Q: What is the target, and where is the site?

A: It is a PsbP C-terminal domain-containing protein from Flavobacteriaceae. The site combines a helical face with neighbouring strands and loops.

Q: Here is the target: MKKIFLSIIVILLFNFSFSQDKLLTFEKNDYSINYPDTWKLDTSGQMDSEFILFSALTSNDEFRENINLVIQDLGEQKMTMPEFVKLSESQIKAYTSNGKVIESKGDNFSHSIVFSGFVANNDLKFKQLYFLKNNKIYVITFTALENSYDSYLKTGNEILNSFKLK

And here is the starting nanobody: QVQLQESGGGLVQAGGSLRLSCKASGIDVSDYNMTWYRQAPGKERELVALISTDGRTRTVDSVKGRFTISRDNVQNTVYLEMNNLKPEDTAVYYCNATRGIFSPMYWGQGTQVTVSS

Here is the predicted structure of the unmutated complex.
Amino acid sequence: MKKIFLSIIVILLFNFSFSQDKLLTFEKNDYSINYPDTWKLDTSGQMDSEFILFSALTSNDEFRENINLVIQDLGEQKMTMPEFVKLSESQIKAYTSNGKVIESKGDNFSHSIVFSGFVANNDLKFKQLYFLKNNKIYVITFTALENSYDSYLKTGNEILNSFKLK
Amino acid sequence: QVQLQESGGGLVQAGGSLRLSCKASGIDVSDYNMTWYRQAPGKERELVALISTDGRTRTVDSVKGRFTISRDNVQNTVYLEMNNLKPEDTAVYYCNATRGIFSPMYWGQGTQVTVSS
Repeated sequence: MKKIFLSIIVILLFNFSFSQDKLLTFEKNDYSINYPDTWKLDTSGQMDSEFILFSALTSNDEFRENINLVIQDLGEQKMTMPEFVKLSESQIKAYTSNGKVIESKGDNFSHSIVFSGFVANNDLKFKQLYFLKNNKIYVITFTALENSYDSYLKTGNEILNSFKLK
Repeated sequence: QVQLQESGGGLVQAGGSLRLSCKASGIDVSDYNMTWYRQAPGKERELVALISTDGRTRTVDSVKGRFTISRDNVQNTVYLEMNNLKPEDTAVYYCNATRGIFSPMYWGQGTQVTVSS
């Protein structure tokens, strides 16, 4: 009796912990994304972005992990996803100190890239998803300190994977 | 609306010179990393020269000593001085602007450079 009761309590406590974060939706005509209410949304257009989602600063953390969206209008360039990926990889090496592509995979319509580099006095690690639609590439980027990337990655992936093109 | 307009391309004999211009509107060129790329037929687009926001420049080895990138903030224009041109320099040359790897790239329409032997 006591052992069965204890097992039931543990199961209930475990299930209760799955519902702690409230998700918000940012919705536009051409896309949507979900994010935890503990993150801040910035739509001011800084860095020529559509939006930036910021993690909260803690007393021991001067860097805010973030997710941004940029839309690359291909215009008259007639650029394919593989060609865009090649340019992006060359740009990583040109504009970051010690830029290193860790993983790069995709097809003609979507791509995932993980890279690291020294940027703005920080050792950073990035995960980008690229989506081609209507002659535009939607580039969504998760950015973290390299030493914190793994601890934020679960939340980062939940936000990244909630991105939907309409 | 960001617009980049290249000009100054054309047909030139080997050993000749050209000056390419990239006039910008909708941005200040001093706030952006400015880059010249080129694309030869059947080849991937490749970086040729860049000037960063702090004014430092870089050129690829194949054009080092022959090509010079510069910026005029008053005219809001970036230049590529091309000297001692070779047939392998034949390509469409593109002006590119970006704030960095977190920001979109803006492209001009390109200007054709053809170097005859």

How are candidates judged?

A: Structures and binding effects alike are computed, not measured. Each candidate is compared with its parent, the best design so far. Numbering is sequential along each chain, with no antibody scheme, and residues are the nanobody's unless marked as the target's.

Q: What comes of isoleucine in place of Asn33 and tyrosine in place of Met105?

A: Predicted binding is essentially unchanged, so the parent stays. In CDR1, either side chain at 33 rests against target Tyr95. In CDR3, Tyr105 keeps the backbone hydrogen bond to target Gln72 and adds a bond to target Gln91, but leaves target Phe84, perhaps an even trade.

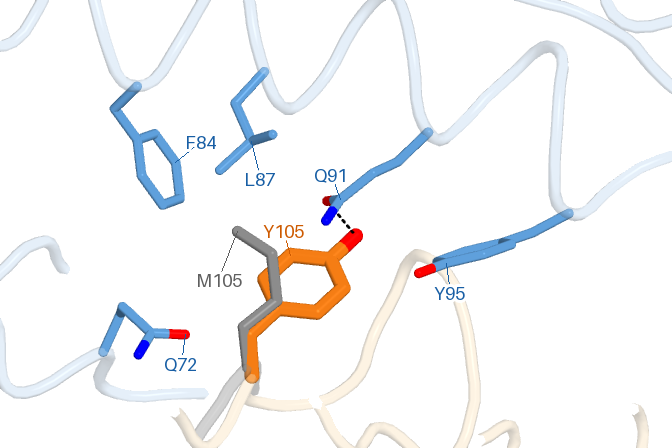
Tyrosine (orange) in place of Met105 (gray), with target Gln72, Phe84, Gln91 and Tyr95 (blue). Dashes in these pictures mark polar contacts in a single prediction; some don't hold up in repeat predictions, and the text doesn't count them.

Q: And alanine in place of both Arg56 and Ser103, with serine in place of Gly100?

A: That is a predicted gain, and it becomes the parent. Position 56 in CDR2 has no lasting contact either way. In CDR3, Ser100 grazes target Met47, while Ala103 gives up a hydrogen bond to that residue's backbone. The benefit may be indirect, since Tyr37, Asn96 and the Met34 backbone gain hydrogen bonds to target Ser90, Gln91 and Tyr95, respectively.

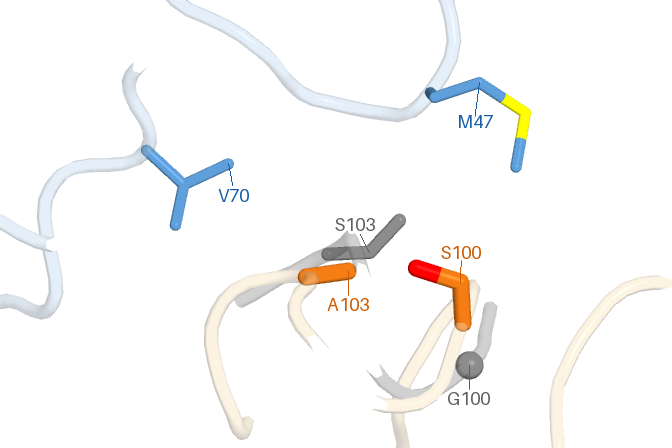
Alanine in place of Ser103 and serine in place of Gly100, with target Met47 and Val70.

Q: What about arginine in place of both Ser52 and Pro104?

A: The pair is predicted to diminish binding. Arg52 in CDR2 still meets target Tyr95, but Arg104 only skims target Asp48, Val70 and Gln72, where the CDR3 proline nestles. The parent's three new hydrogen bonds disappear.

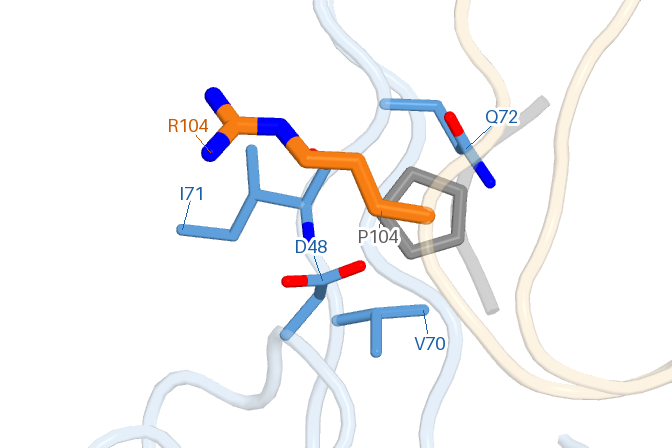
Arginine in place of Pro104, with target Asp48, Val70 and Gln72.

Q: Suppose arginine in place of Pro104 comes with asparagine in place of Arg58?

A: This is also a predicted loss. Asn58 in CDR2 drops a hydrogen bond to the backbone of target Ala94, and Arg104 retains only target Val70. Proline's rigid ring may help shape CDR3, though neither candidate isolates it.

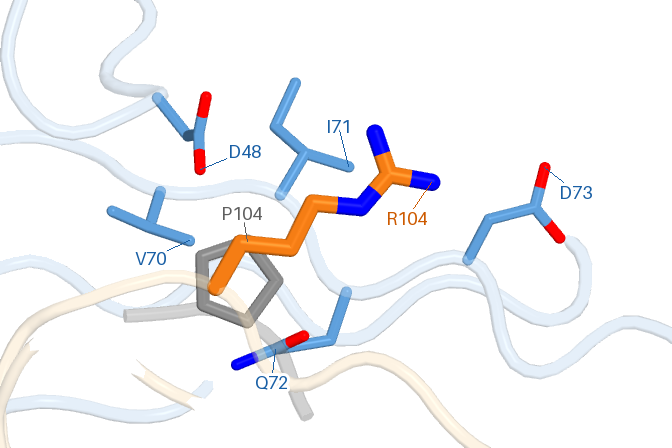
Arginine in place of Pro104, with target Asp48, Val70, Gln72 and Asp73.

Q: How do histidine in place of Tyr32 and phenylalanine in place of Tyr106 fare?

A: They are predicted to boost binding, and both carry forward. The tyrosines, in CDR1 and CDR3, each hydrogen-bond to target Asp48, whereas their replacements make no stable contact. Arg99 now forms a salt bridge with that aspartate, suggesting that removing the hydroxyls frees it for a charged partner.

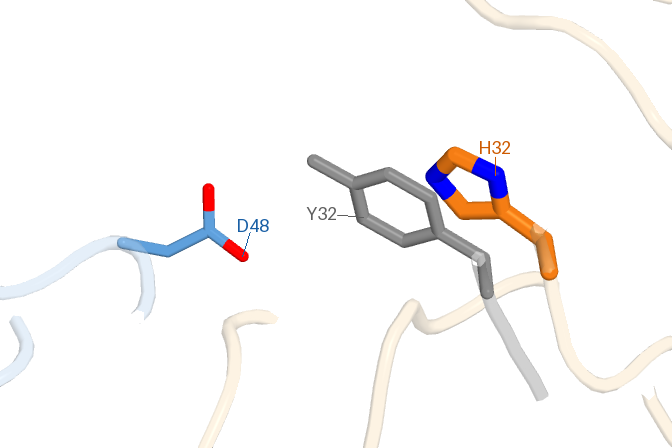
Histidine in place of Tyr32, with target Asp48.

Q: What follows from phenylalanine in place of Ile101 and tyrosine back in place of Phe106?

A: A predicted loss follows. Ile101 in CDR3 lies against target Gln91, Ile92, Tyr95 and Phe115. Phe101 trades the glutamine for target Thr96 and adds a backbone bond to target Gln128, while Tyr106 merely brushes target Asp48. The contacts leave the loss unexplained.

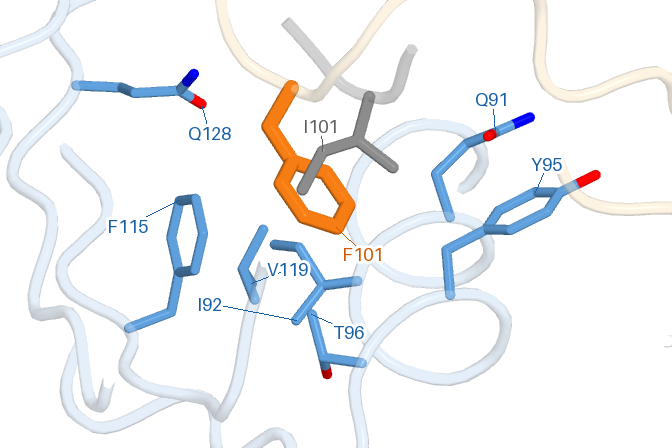
Phenylalanine in place of Ile101, with target Ile92, Tyr95, Thr96 and Phe115.

Q: And lysine in place of Arg99, serine in place of Ile101 and phenylalanine in place of Met105?

A: The predicted loss is large. Lys99 meets target Met47 instead of bridging to target Asp48, and Ser101 abandons isoleucine's hydrophobic contacts. Phe105 keeps methionine's partners, so the other two replacements seem likelier causes.

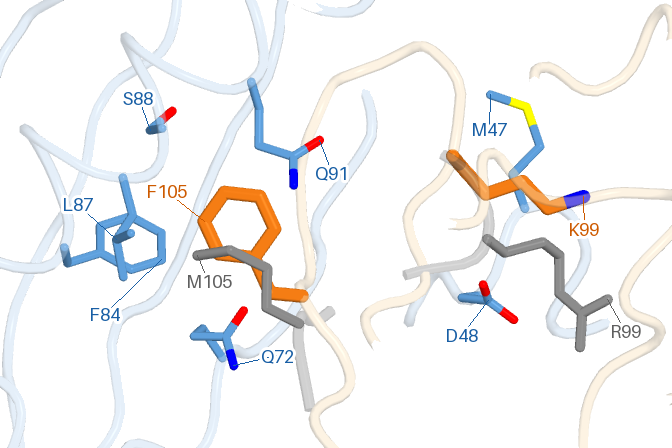
Phenylalanine in place of Met105 and lysine in place of Arg99, with target Met47, Asp48 and Phe84.

Q: What of valine in place of Thr35, asparagine in place of Arg99 and tryptophan in place of Pro104?

A: They are predicted to diminish binding sharply. Val35 in CDR1 lacks the hydroxyl to bond with target Tyr95, and neutral Asn99 cannot keep the salt bridge. Bulky Trp104 meets target Gln91 rather than Val70, and the nanobody shifts position, making blame hard to assign.

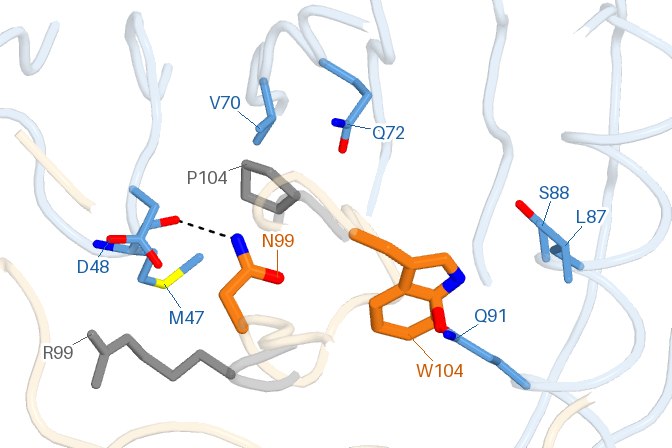
Tryptophan in place of Pro104 and asparagine in place of Arg99, with target Asp48, Val70 and Gln91.

Q: How about phenylalanine in place of Ile101 together with arginine in place of Pro104?

A: The combination gives a predicted loss. Phe101 extends its reach to target Thr96 and Val119. Arg104 leaves target Val70 for Asp48, and Arg99 loses its salt bridge, possibly because the arginines compete here.

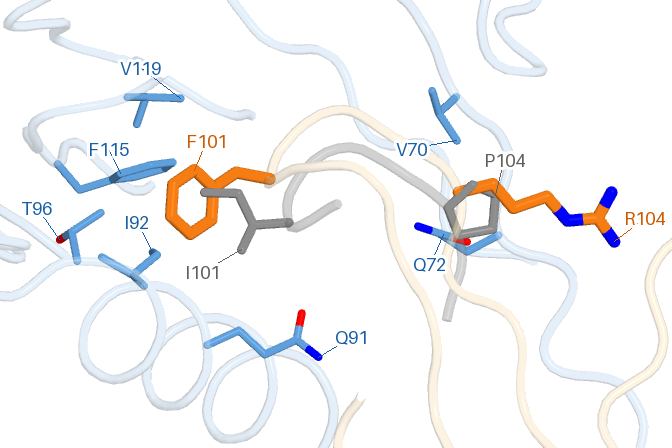
Phenylalanine in place of Ile101 and arginine in place of Pro104, with target Val70, Ile92 and Val119.

Q: What happens with asparagine in place of Arg58 and glutamine in place of Thr98?

A: A predicted gain makes this the new parent. Position 58 gives up what is by now only a faint touch on target Ala94. In CDR3, Gln98 hydrogen-bonds to target Gln91, which the shorter threonine hardly reaches, and framework Tyr37 settles against target Ser90 and Gln91. Glutamine's reach is a plausible cause, but is not isolated.

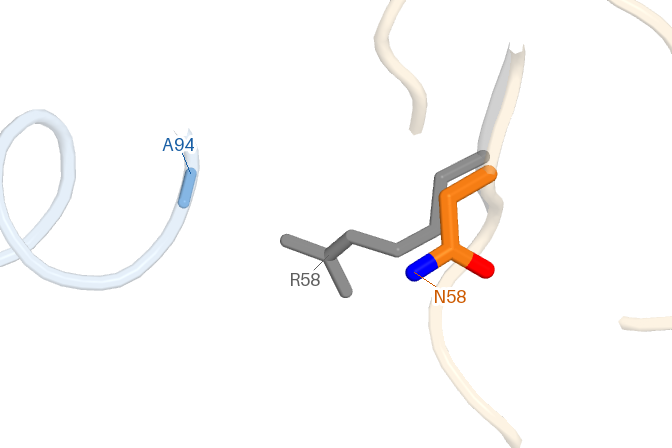
Asparagine in place of Arg58, with target Ala94.

Q: And phenylalanine in place of both Ser52 and Ile101, with arginine in place of Pro104?

A: This candidate is predicted to diminish binding. Phe52 stays against target Tyr95 and Phe101 touches more residues than isoleucine, but Arg104 loses target Val70. Met34, Thr35 and Tyr37 lose hydrogen bonds to the target helix, so the added bulk may disturb the seating.

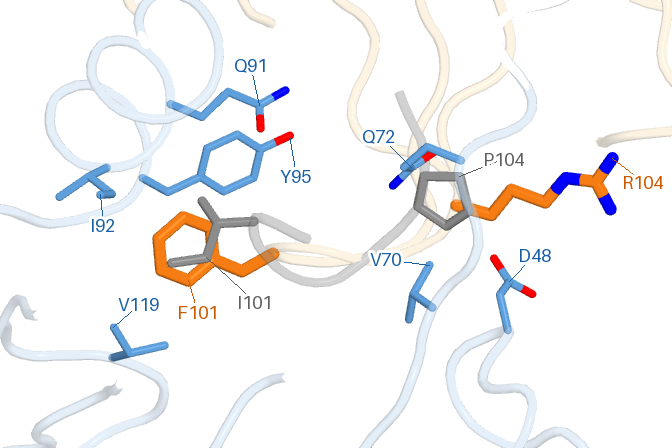
Phenylalanine in place of Ile101 and arginine in place of Pro104, with target Asp48, Val70 and Tyr95.

Q: What about glycine back in place of Ser100, and leucine in place of Met105?

A: They bring a large predicted loss. Branched Leu105 keeps the backbone bond but contacts target Gln91 instead of Phe84. Neither residue at 100 holds a contact, though glycine might loosen the loop, and Ile101 slips off target Phe115.

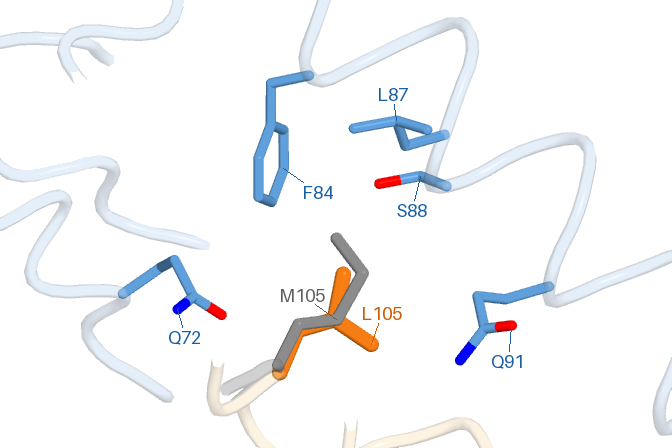
Leucine in place of Met105, with target Gln72, Phe84 and Gln91.

Q: How do glutamate in place of Asp31, glutamine in place of Arg99 and leucine in place of Ile101 compare?

A: They amount to a predicted loss. Position 31 in CDR1 stays out of steady contact. Uncharged Gln99 only grazes target Asp48, and Leu101 keeps target Ile92 but swaps Phe115 for Gln91. Both charge and shape may matter.

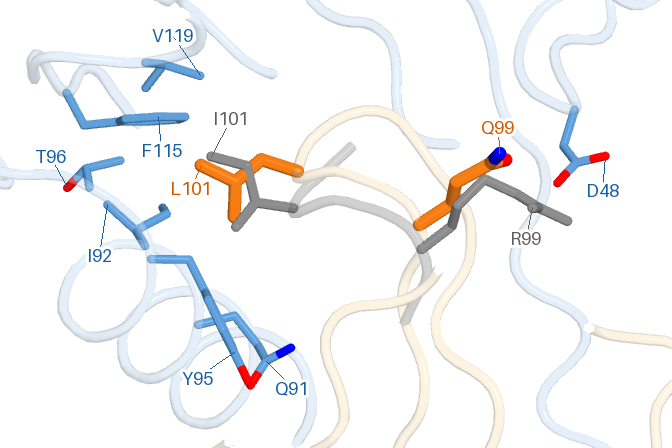
Leucine in place of Ile101 and glutamine in place of Arg99, with target Asp48, Ile92 and Phe115.

Q: And tyrosine in place of Asp31, with isoleucine in place of Leu50?

A: These are predicted to diminish binding greatly. Tyr31 finds no stable partner, and Ile50 in CDR2 keeps target Tyr95 while adding Ala94, which hardly explains the drop. Indirect effects may contribute, as Tyr37 leaves target Ser90 and Phe102 leaves target Phe115.

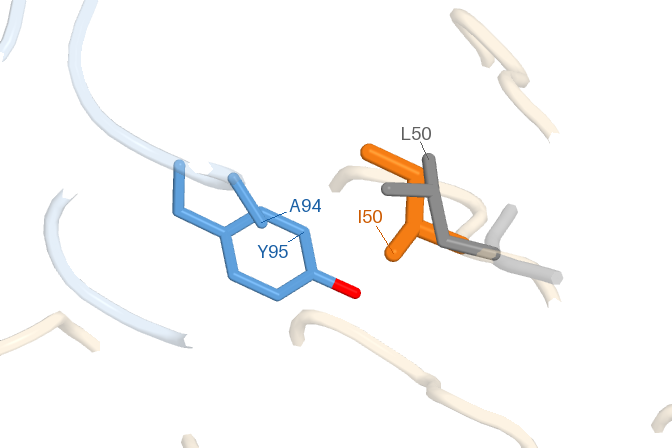
Isoleucine in place of Leu50, with target Ala94 and Tyr95.

Q: What comes of tryptophan in place of Met34 and tyrosine in place of both Thr35 and Gln98?

A: The result is a large predicted loss. In the parent, Thr35 and the Met34 backbone bond to target Tyr95, and Gln98 to target Gln91. Three aromatics may be too bulky, but the candidate cannot be placed reliably, so its contacts are unknown.

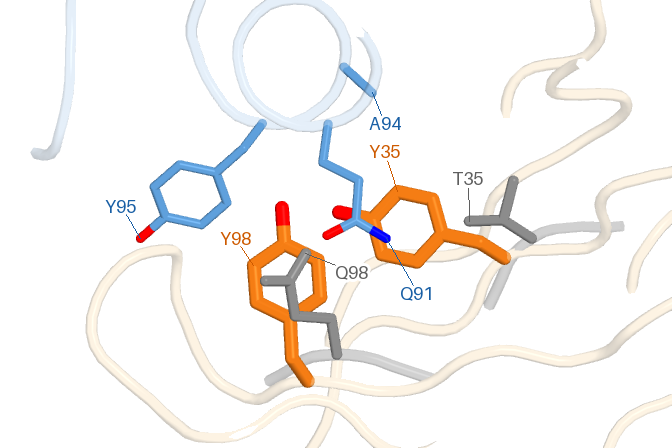
Tyrosine in place of Gln98 and Thr35, with target Gln91, Ala94 and Tyr95.

Q: Which design is best overall?

A: The current parent, a large predicted gain over the start. It carries His32, Ala56, Asn58, Gln98, Ser100, Ala103 and Phe106.

Its sequence is: QVQLQESGGGLVQAGGSLRLSCKASGIDVSDHNMTWYRQAPGKERELVALISTDGATNTVDSVKGRFTISRDNVQNTVYLEMNNLKPEDTAVYYCNAQRSIFAPMFWGQGTQVTVSS

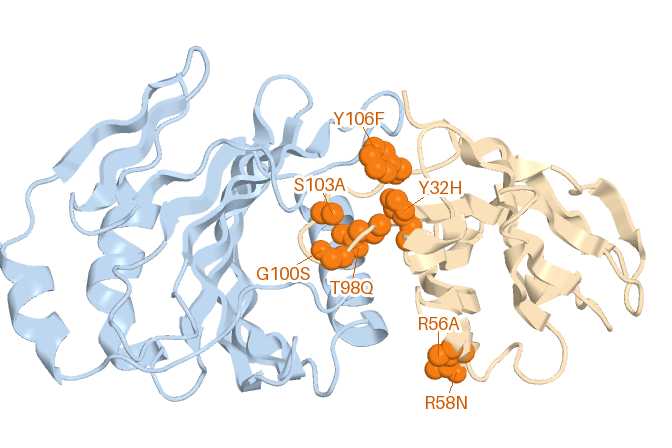
The whole complex, with the target pale blue, the nanobody pale orange and the replaced side chains as orange spheres.

Q: So what does this target want from a binder?

A: Along the helix, the predictions favor hydrogen-bonding partners: Thr35 and the Met34 backbone for target Tyr95, Tyr37 for target Ser90, and the amides of Asn96 and Gln98 for target Gln91. Leu50 also leans on target Tyr95.

They favor fitted hydrophobic side chains in CDR3, with Ile101 on target Ile92 and Phe115, Phe102 on target Phe115 and Phe126, Pro104 on target Val70, and Met105 on target Phe84. Framework Trp107 covers target Met79 and Leu87. Charge pairs join Arg99 to target Asp48 and Glu44 to target Lys86, although positions 37, 44, 96, 102 and 107 are never varied.

They disfavor arginine or tryptophan at 104, replacing Arg99 or Ile101, and crowding the helix with aromatics. Even conservative swaps at 50 and 105 can accompany large predicted losses. Since every replacement comes with others, these preferences are inferences from combinations.